# Mutating a minibinder against a TNase-like protein

The target was a TNase-like domain-containing protein from unclassified Caudoviricetes, possibly a single domain of it.

Target sequence: MSISLYNYKINVIRVIDGDTIYAEIDLGFNIRIKDYIRFDGVDTPETRGSTATDLGQWAKMYTSLWLRGLEGQFDELKTLNLDEAWSKVPRSDTGPWLTNLYLDSKSYNDREKYGRILGYIYRNEALSLNTRLLQEGLKK

Starting minibinder, 63 residues: QIPAEDVFFLLIDEYEHKKEKANGEEKKRIERILDNLDYYNKKFKAGEITEEEFGQKLKEVIQ

The site on the target combined strand residues, including R14, I16, D17 and Y36, with loops carrying D19, E46 through T51, K113, Y114 and R116. The binder met it mainly through helix 1, with helix 2 reaching target Y114. All structures and binding effects here, however plausible, were computed rather than measured.

Each candidate was made from the working design, the best one up to that point.

## 1. N41→Y

Binder N41, in helix 2, grazed target Y114. Given N41→Y, the candidate was expected to far surpass the starting design in binding, and it became the working design. The tyrosine also only grazed Y114, so the contacts did not explain the gain.

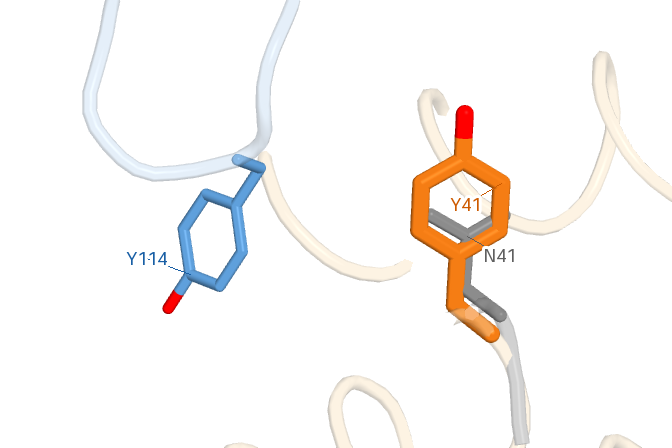
N41→Y beside target Y114, with the old side chain gray, the new one orange and target residues blue. The close-ups each come from a single predicted structure, whose polar contacts are dashed; the text follows the consensus of the predictions, so the two can differ.

## 2. F9→M, E14→G

In helix 1, F9 lay against target Y36, Y114 and R116, while E14 touched target G49 and hydrogen-bonded to the S50 backbone. When both mutations were introduced, predicted binding declined sharply, and they were dropped. The binder sat differently, with M9 on target Y108 and G14 brushing target R111. Losing the aromatic ring, the hydrogen bond or, through glycine, some helix stability could each have contributed.

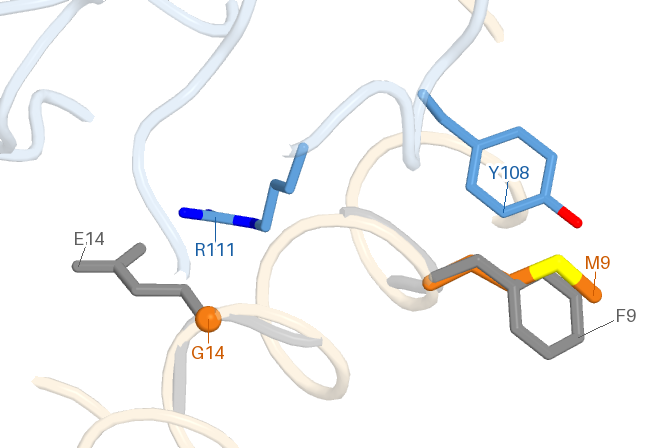
F9→M and E14→G near target Y108 and R111, with the old binder laid onto the new pose.

## 3. I12→V, D38→S

I12 in helix 1 and D38 in helix 2 both rested on target Y114. The computed verdict was beneficial, and both mutations were kept. V12 held its contact, while S38 only skimmed the ring. Less crowding or less charge beside Y114 may have helped, though neither mutation was tested alone.

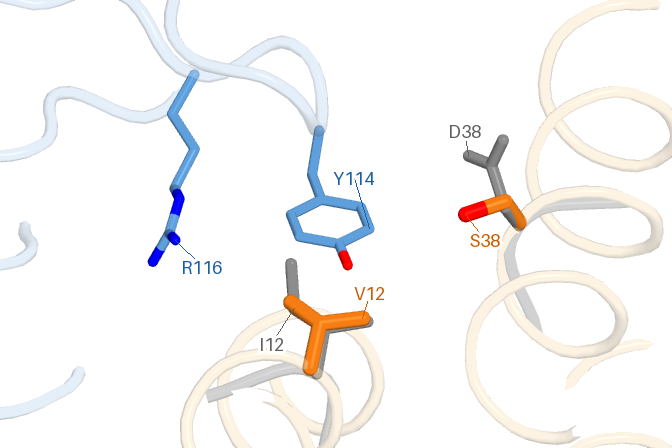
I12→V and D38→S with target Y114 and R116.

## 4. E20→K

E20, in helix 1, sat near the like charge of target D43. E20→K was predicted to be detrimental to binding relative to the working design and was set aside. K20 made only marginal contact with D43. Reversing the charge should have eased repulsion, so the contacts left this loss unexplained.

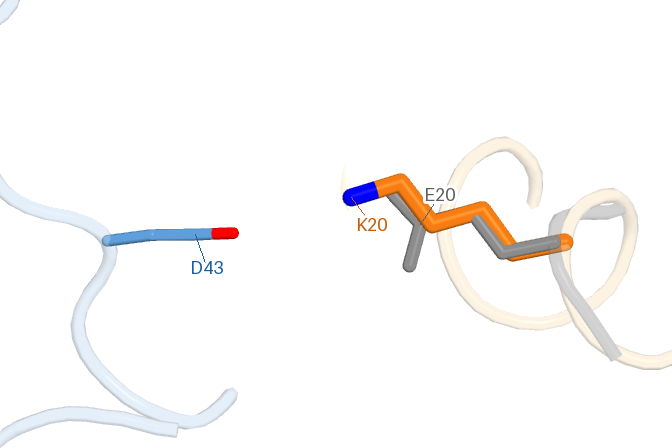
E20→K beside target D43.

## 5. D13→K

D13, in helix 1, formed a salt bridge with target R116 while close to the target's acidic D17 and D19. Carrying D13→K, the binder was modelled to bind far worse, and the mutation was discarded. The candidate could not be placed reliably. Pairing with R116 probably mattered more than repulsion from the nearby acids, and lysine would have faced that arginine with a like charge.

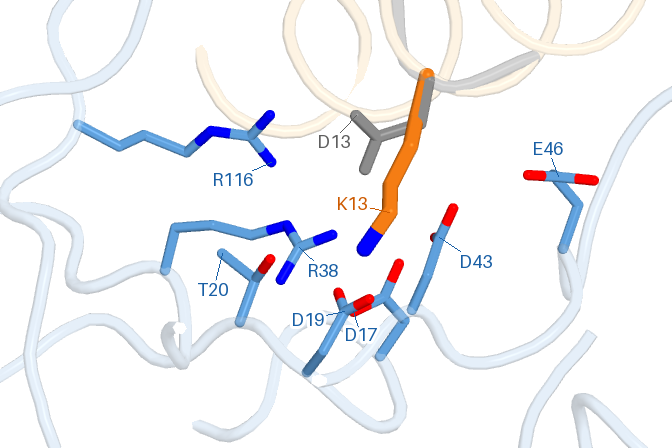
D13→K laid onto the earlier pose, among target residues including D17, D19 and R116.

## 6. E16→Y

E16, in helix 1, made a salt bridge to target K113 and both touched and hydrogen-bonded to target Y114. Per the model, E16→Y probably lowered affinity greatly, so it was not kept. Y16 found no stable partner. Binder H17 also lost its packing against target E46, and binder K18 lost target S50 and T51, suggesting that the glutamate had steadied this end of the helix.

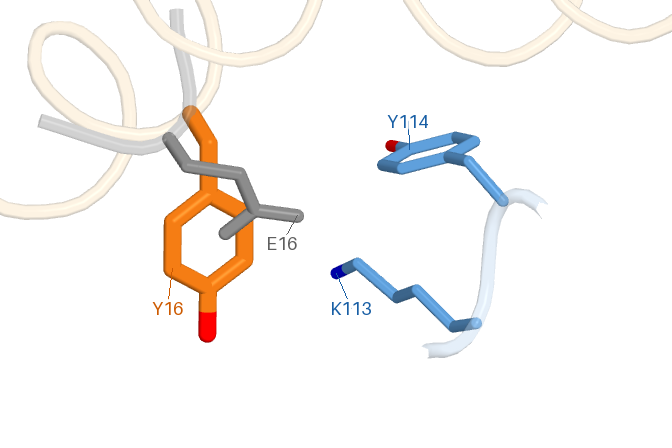
E16→Y with target K113 and Y114.

## 7. F9→D

The ring of binder F9 sat among target Y36, Y114 and R116. Given F9→D, the candidate was expected to fall far short of the working design in binding and was dropped. D9 held no lasting contact, and the pose changed. A short, charged side chain presumably could not replace a ring against two tyrosines, even with an arginine nearby.

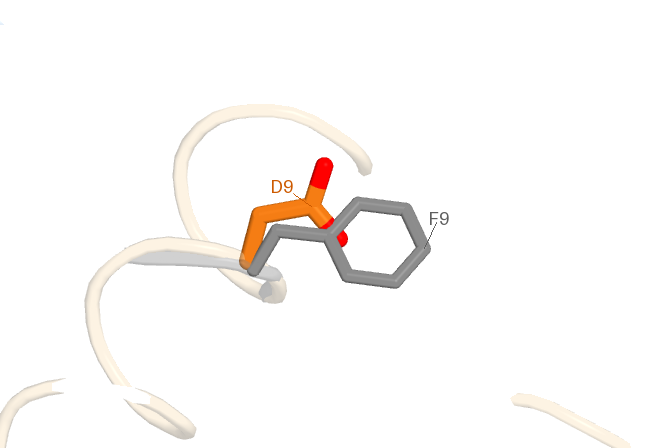
F9→D, with the old binder laid onto the new pose and no target residue close enough to draw.

## 8. K18→R, K19→Y

In helix 1, K18 hydrogen-bonded to target S50 and touched T51, while K19 lay near the like charge of target K113. With both mutations introduced, predicted binding fell steeply, and the working design stood. R18 kept the S50 bond but not the T51 contact, and Y19 had no steady partner. Binder H17 lost its hydrogen bond to target E46 and its contact with target K140, so the cost may have been partly indirect.

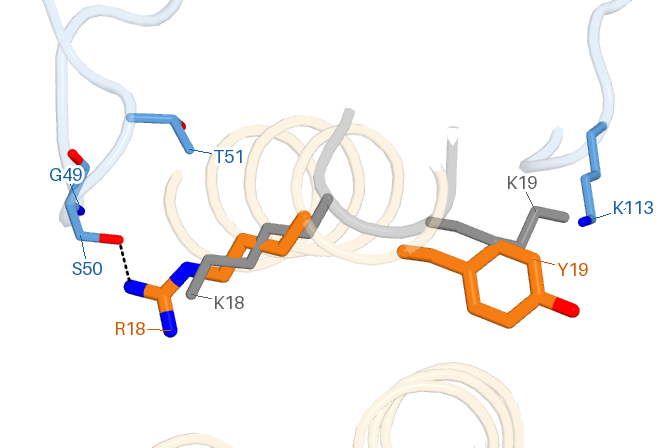
K18→R and K19→Y with target G49, S50, T51 and K113.

## 9. P3→D, D13→S, L34→Y

Binder loop residue P3 brushed target R14, D13 paired with target R116, and L34 in helix 2 grazed target Y114. The computed verdict was strongly detrimental, and none was retained. In a different pose, S13 lightly touched target D40 and Y120, while D3 and Y34 had no stable contacts. The lost salt bridge was a plausible cause, though not an isolated one.

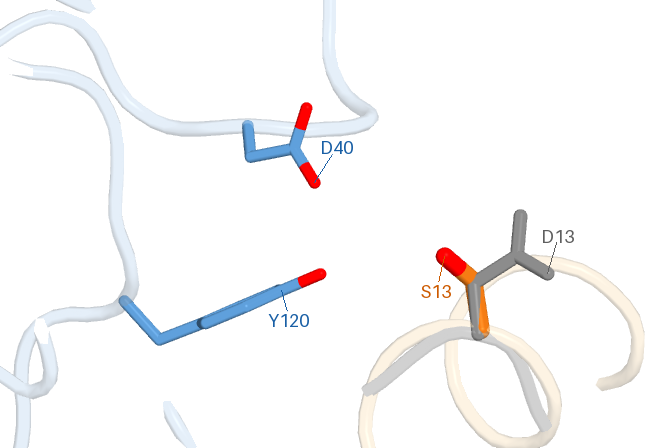
D13→S near target D40 and Y120, with the old binder laid onto the new pose.

## 10. I2→M, I33→Q, L37→M

I2, in the binder's opening loop, and I33 and L37, in helix 2, had no consistent contact with the target. Together the mutations were predicted to benefit binding, and all were carried forward. M2 just reached target R48, while Q33 and M37 stayed out of contact. Binder E14 gained a hydrogen bond to target S50 as binder K18 lost S50 and T51. A subtle reseating against that loop may have helped, but no single mutation could be credited.

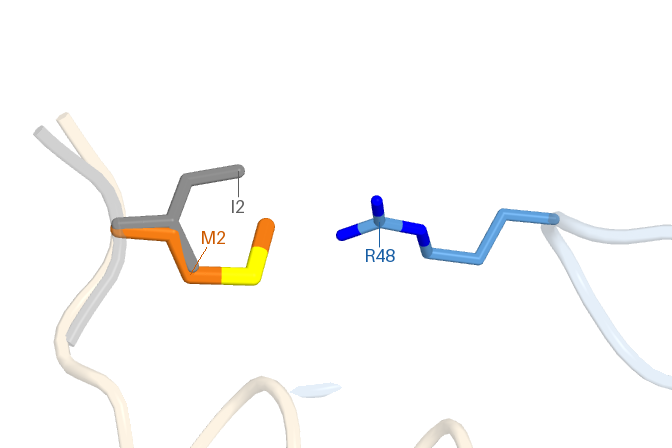
I2→M beside target R48.

## 11. H17→Y

H17, in helix 1, hydrogen-bonded to target E46 and lay against E46, T51 and K140. Carrying H17→Y, the binder was expected to bind worse, so histidine stayed. Y17 kept T51 and K140 but lost E46, which now lay near the like charge of binder D13. Binder E14 lost its new bond to target S50, although binder K18 regained target T51. Tyrosine was perhaps too long to reproduce histidine's hydrogen bond.

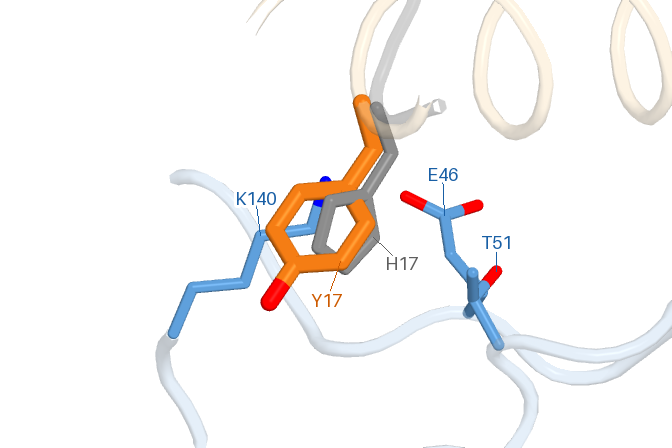
H17→Y with target E46, T51 and K140.

## 12. E14→R, S38→F

Binder E14 touched target G49 and T51 and hydrogen-bonded to the backbone and side chain of S50, while binder S38 skimmed target Y114. Per the model, the pair probably cut affinity severely, and it was rejected. No dependable pose emerged. Arginine may have failed to replace glutamate as a hydrogen-bond acceptor, or phenylalanine may have crowded Y114.

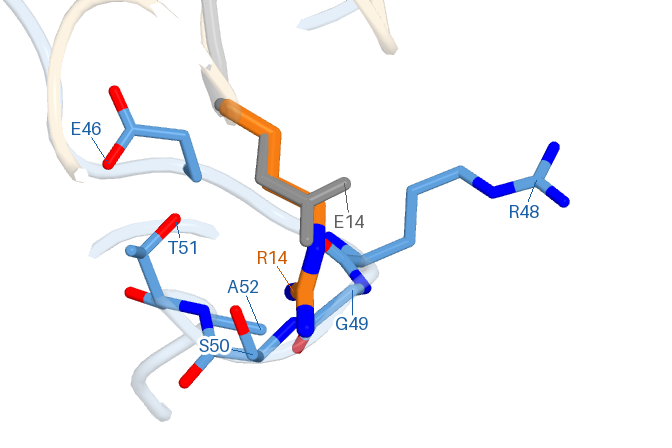
E14→R laid onto the earlier pose, near target residues including G49, S50 and T51.

## 13. F9→N

Binder F9 spanned target Y36, Y114 and R116. Given F9→N, expected binding fell far below that of the working design, which was retained. The candidate's placement was uncertain. A neutral polar residue had now fared poorly, as aspartate had, pointing to loss of the large nonpolar ring more than to charge.

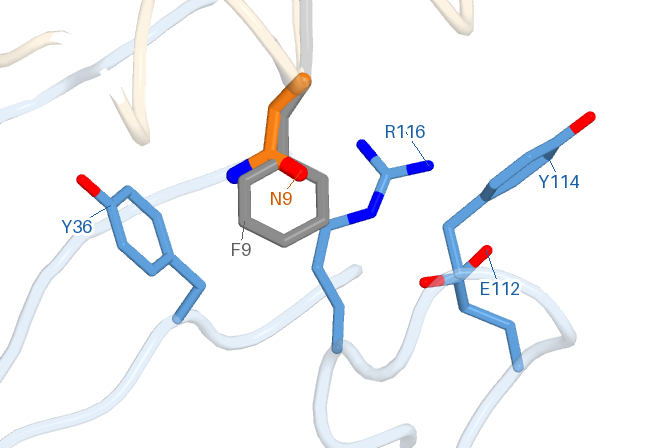
F9→N laid onto the earlier pose, with target Y36, E112, Y114 and R116.

## 14. E5→D, F9→L, D13→R

In helix 1, E5 leaned on target Y36, F9 met target Y36, Y114 and R116, and D13 paired with that arginine. When the mutations were introduced, predicted binding dropped heavily, and all were discarded. No trustworthy pose was found. The result fitted earlier losses at positions 9 and 13, but could not show whether leucine alone was tolerable.

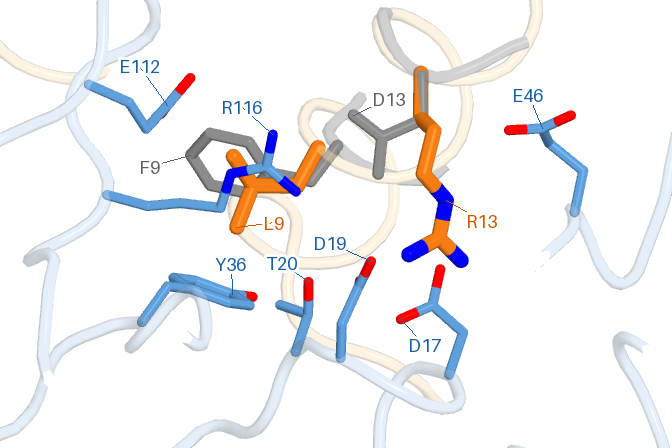
D13→R and F9→L laid onto the earlier pose, near target residues including D17, D19, Y36 and R116.

## 15. E5→S

Binder E5 rested against target Y36. The computed verdict on E5→S was inconsequential, so the working design was unchanged. S5 still touched Y36, and binder P3 settled against target R14. The contact apparently needed neither glutamate's charge nor its length.

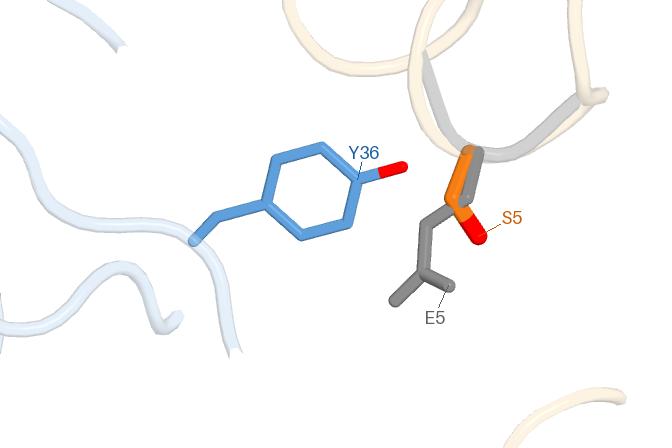
E5→S beside target Y36.

## 16. D6→N, V12→S, E14→W

D6, in helix 1, formed a salt bridge with target R14, touched I16 and hydrogen-bonded to Y36. Binder V12 met target Y114, and E14 held the target's G49–T51 loop. The set was predicted to be highly detrimental to binding and was dropped. The binder moved: N6 grazed target L5 and Y6, S12 lacked a partner, and W14 lay on target I33 and hydrogen-bonded to target D35. Weakening several anchors at once probably undid the original fit.

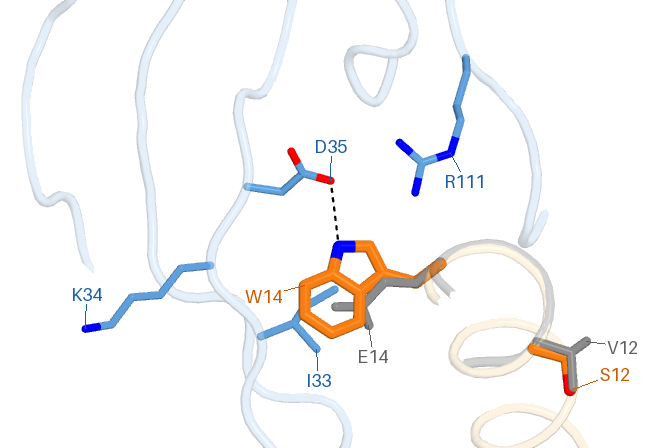
E14→W and V12→S with target I33, K34, D35 and R111, the old binder laid onto the new pose.

## 17. D13→L, E14→S

Binder D13 paired with target R116, and E14 bonded to target S50. Carrying both mutations, the binder was modelled to bind much worse, and neither was kept. In an altered pose, L13 touched target I117 and S14 hydrogen-bonded to target D35. These contacts apparently could not make up for those of the two carboxylates.

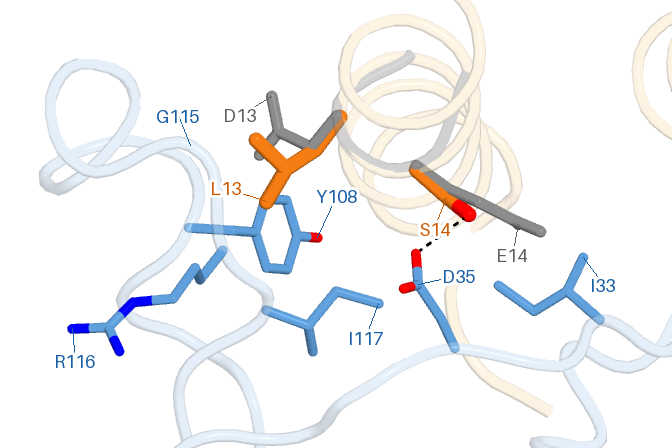
D13→L and E14→S near target residues including D35 and I117, with the old binder laid onto the new pose.

## 18. D13→Y, Y41→S

Binder D13 bridged to target R116, and Y41 grazed target Y114. Per the model, the pair probably lowered affinity by a wide margin, and it was rejected. Y13 lay against target T44 and P45 and bonded to the T44 backbone, while S41 had no stable contact. Hydrogen bonds from binder E14 to target S50 and binder H17 to target E46 were lost. Removing the salt bridge and the previously beneficial Y41 may both have hurt.

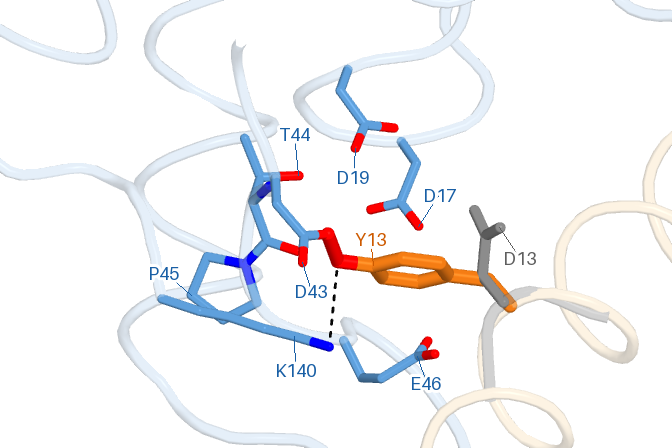
D13→Y among target residues including T44, P45 and E46.

## The final design

Candidate 10 was the best overall and was predicted to bind far better than the start, with a confidently modelled interface. It carried I2→M, I12→V, I33→Q, L37→M, D38→S and N41→Y.

Final sequence: QMPAEDVFFLLVDEYEHKKEKANGEEKKRIERQLDNMSYYYKKFKAGEITEEEFGQKLKEVIQ

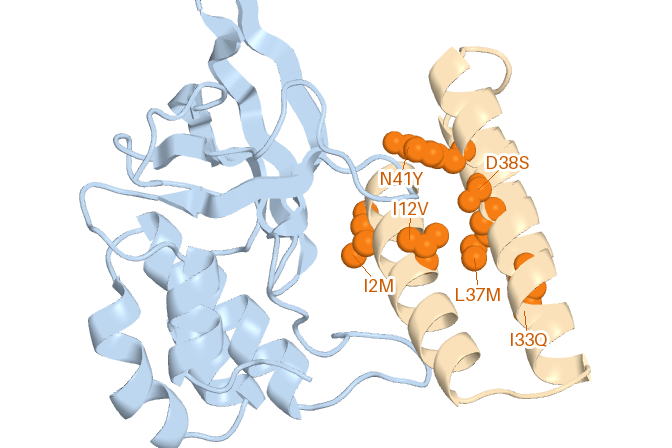
The final complex, with the target pale blue, the binder pale orange and side chains that differ from the start as orange spheres.

## What the predictions favored

Helix 1 carried the interface. Single mutations supported an aromatic F9 against target Y36, Y114 and R116, an acidic D13 for target R116, an acidic E16 for target K113 and Y114, and a hydrogen-bonding H17 for target E46. The carboxylates of D6, facing target R14 and Y36, and E14, facing target S50, also looked important, but were changed only alongside other residues. Nonpolar F8 and L10 of the binder made contacts but went untested, while position 5 tolerated serine.

The gains came around this core: tyrosine at 41, the smaller V12 and S38 together beside target Y114, and M2, Q33 and M37 as a group. The predictions disfavored small polar residues at 9, tyrosine at 16 or 17, the R18 and Y19 pair, and lysine at 13 or 20, even where nearby target acids seemed to invite a positive charge.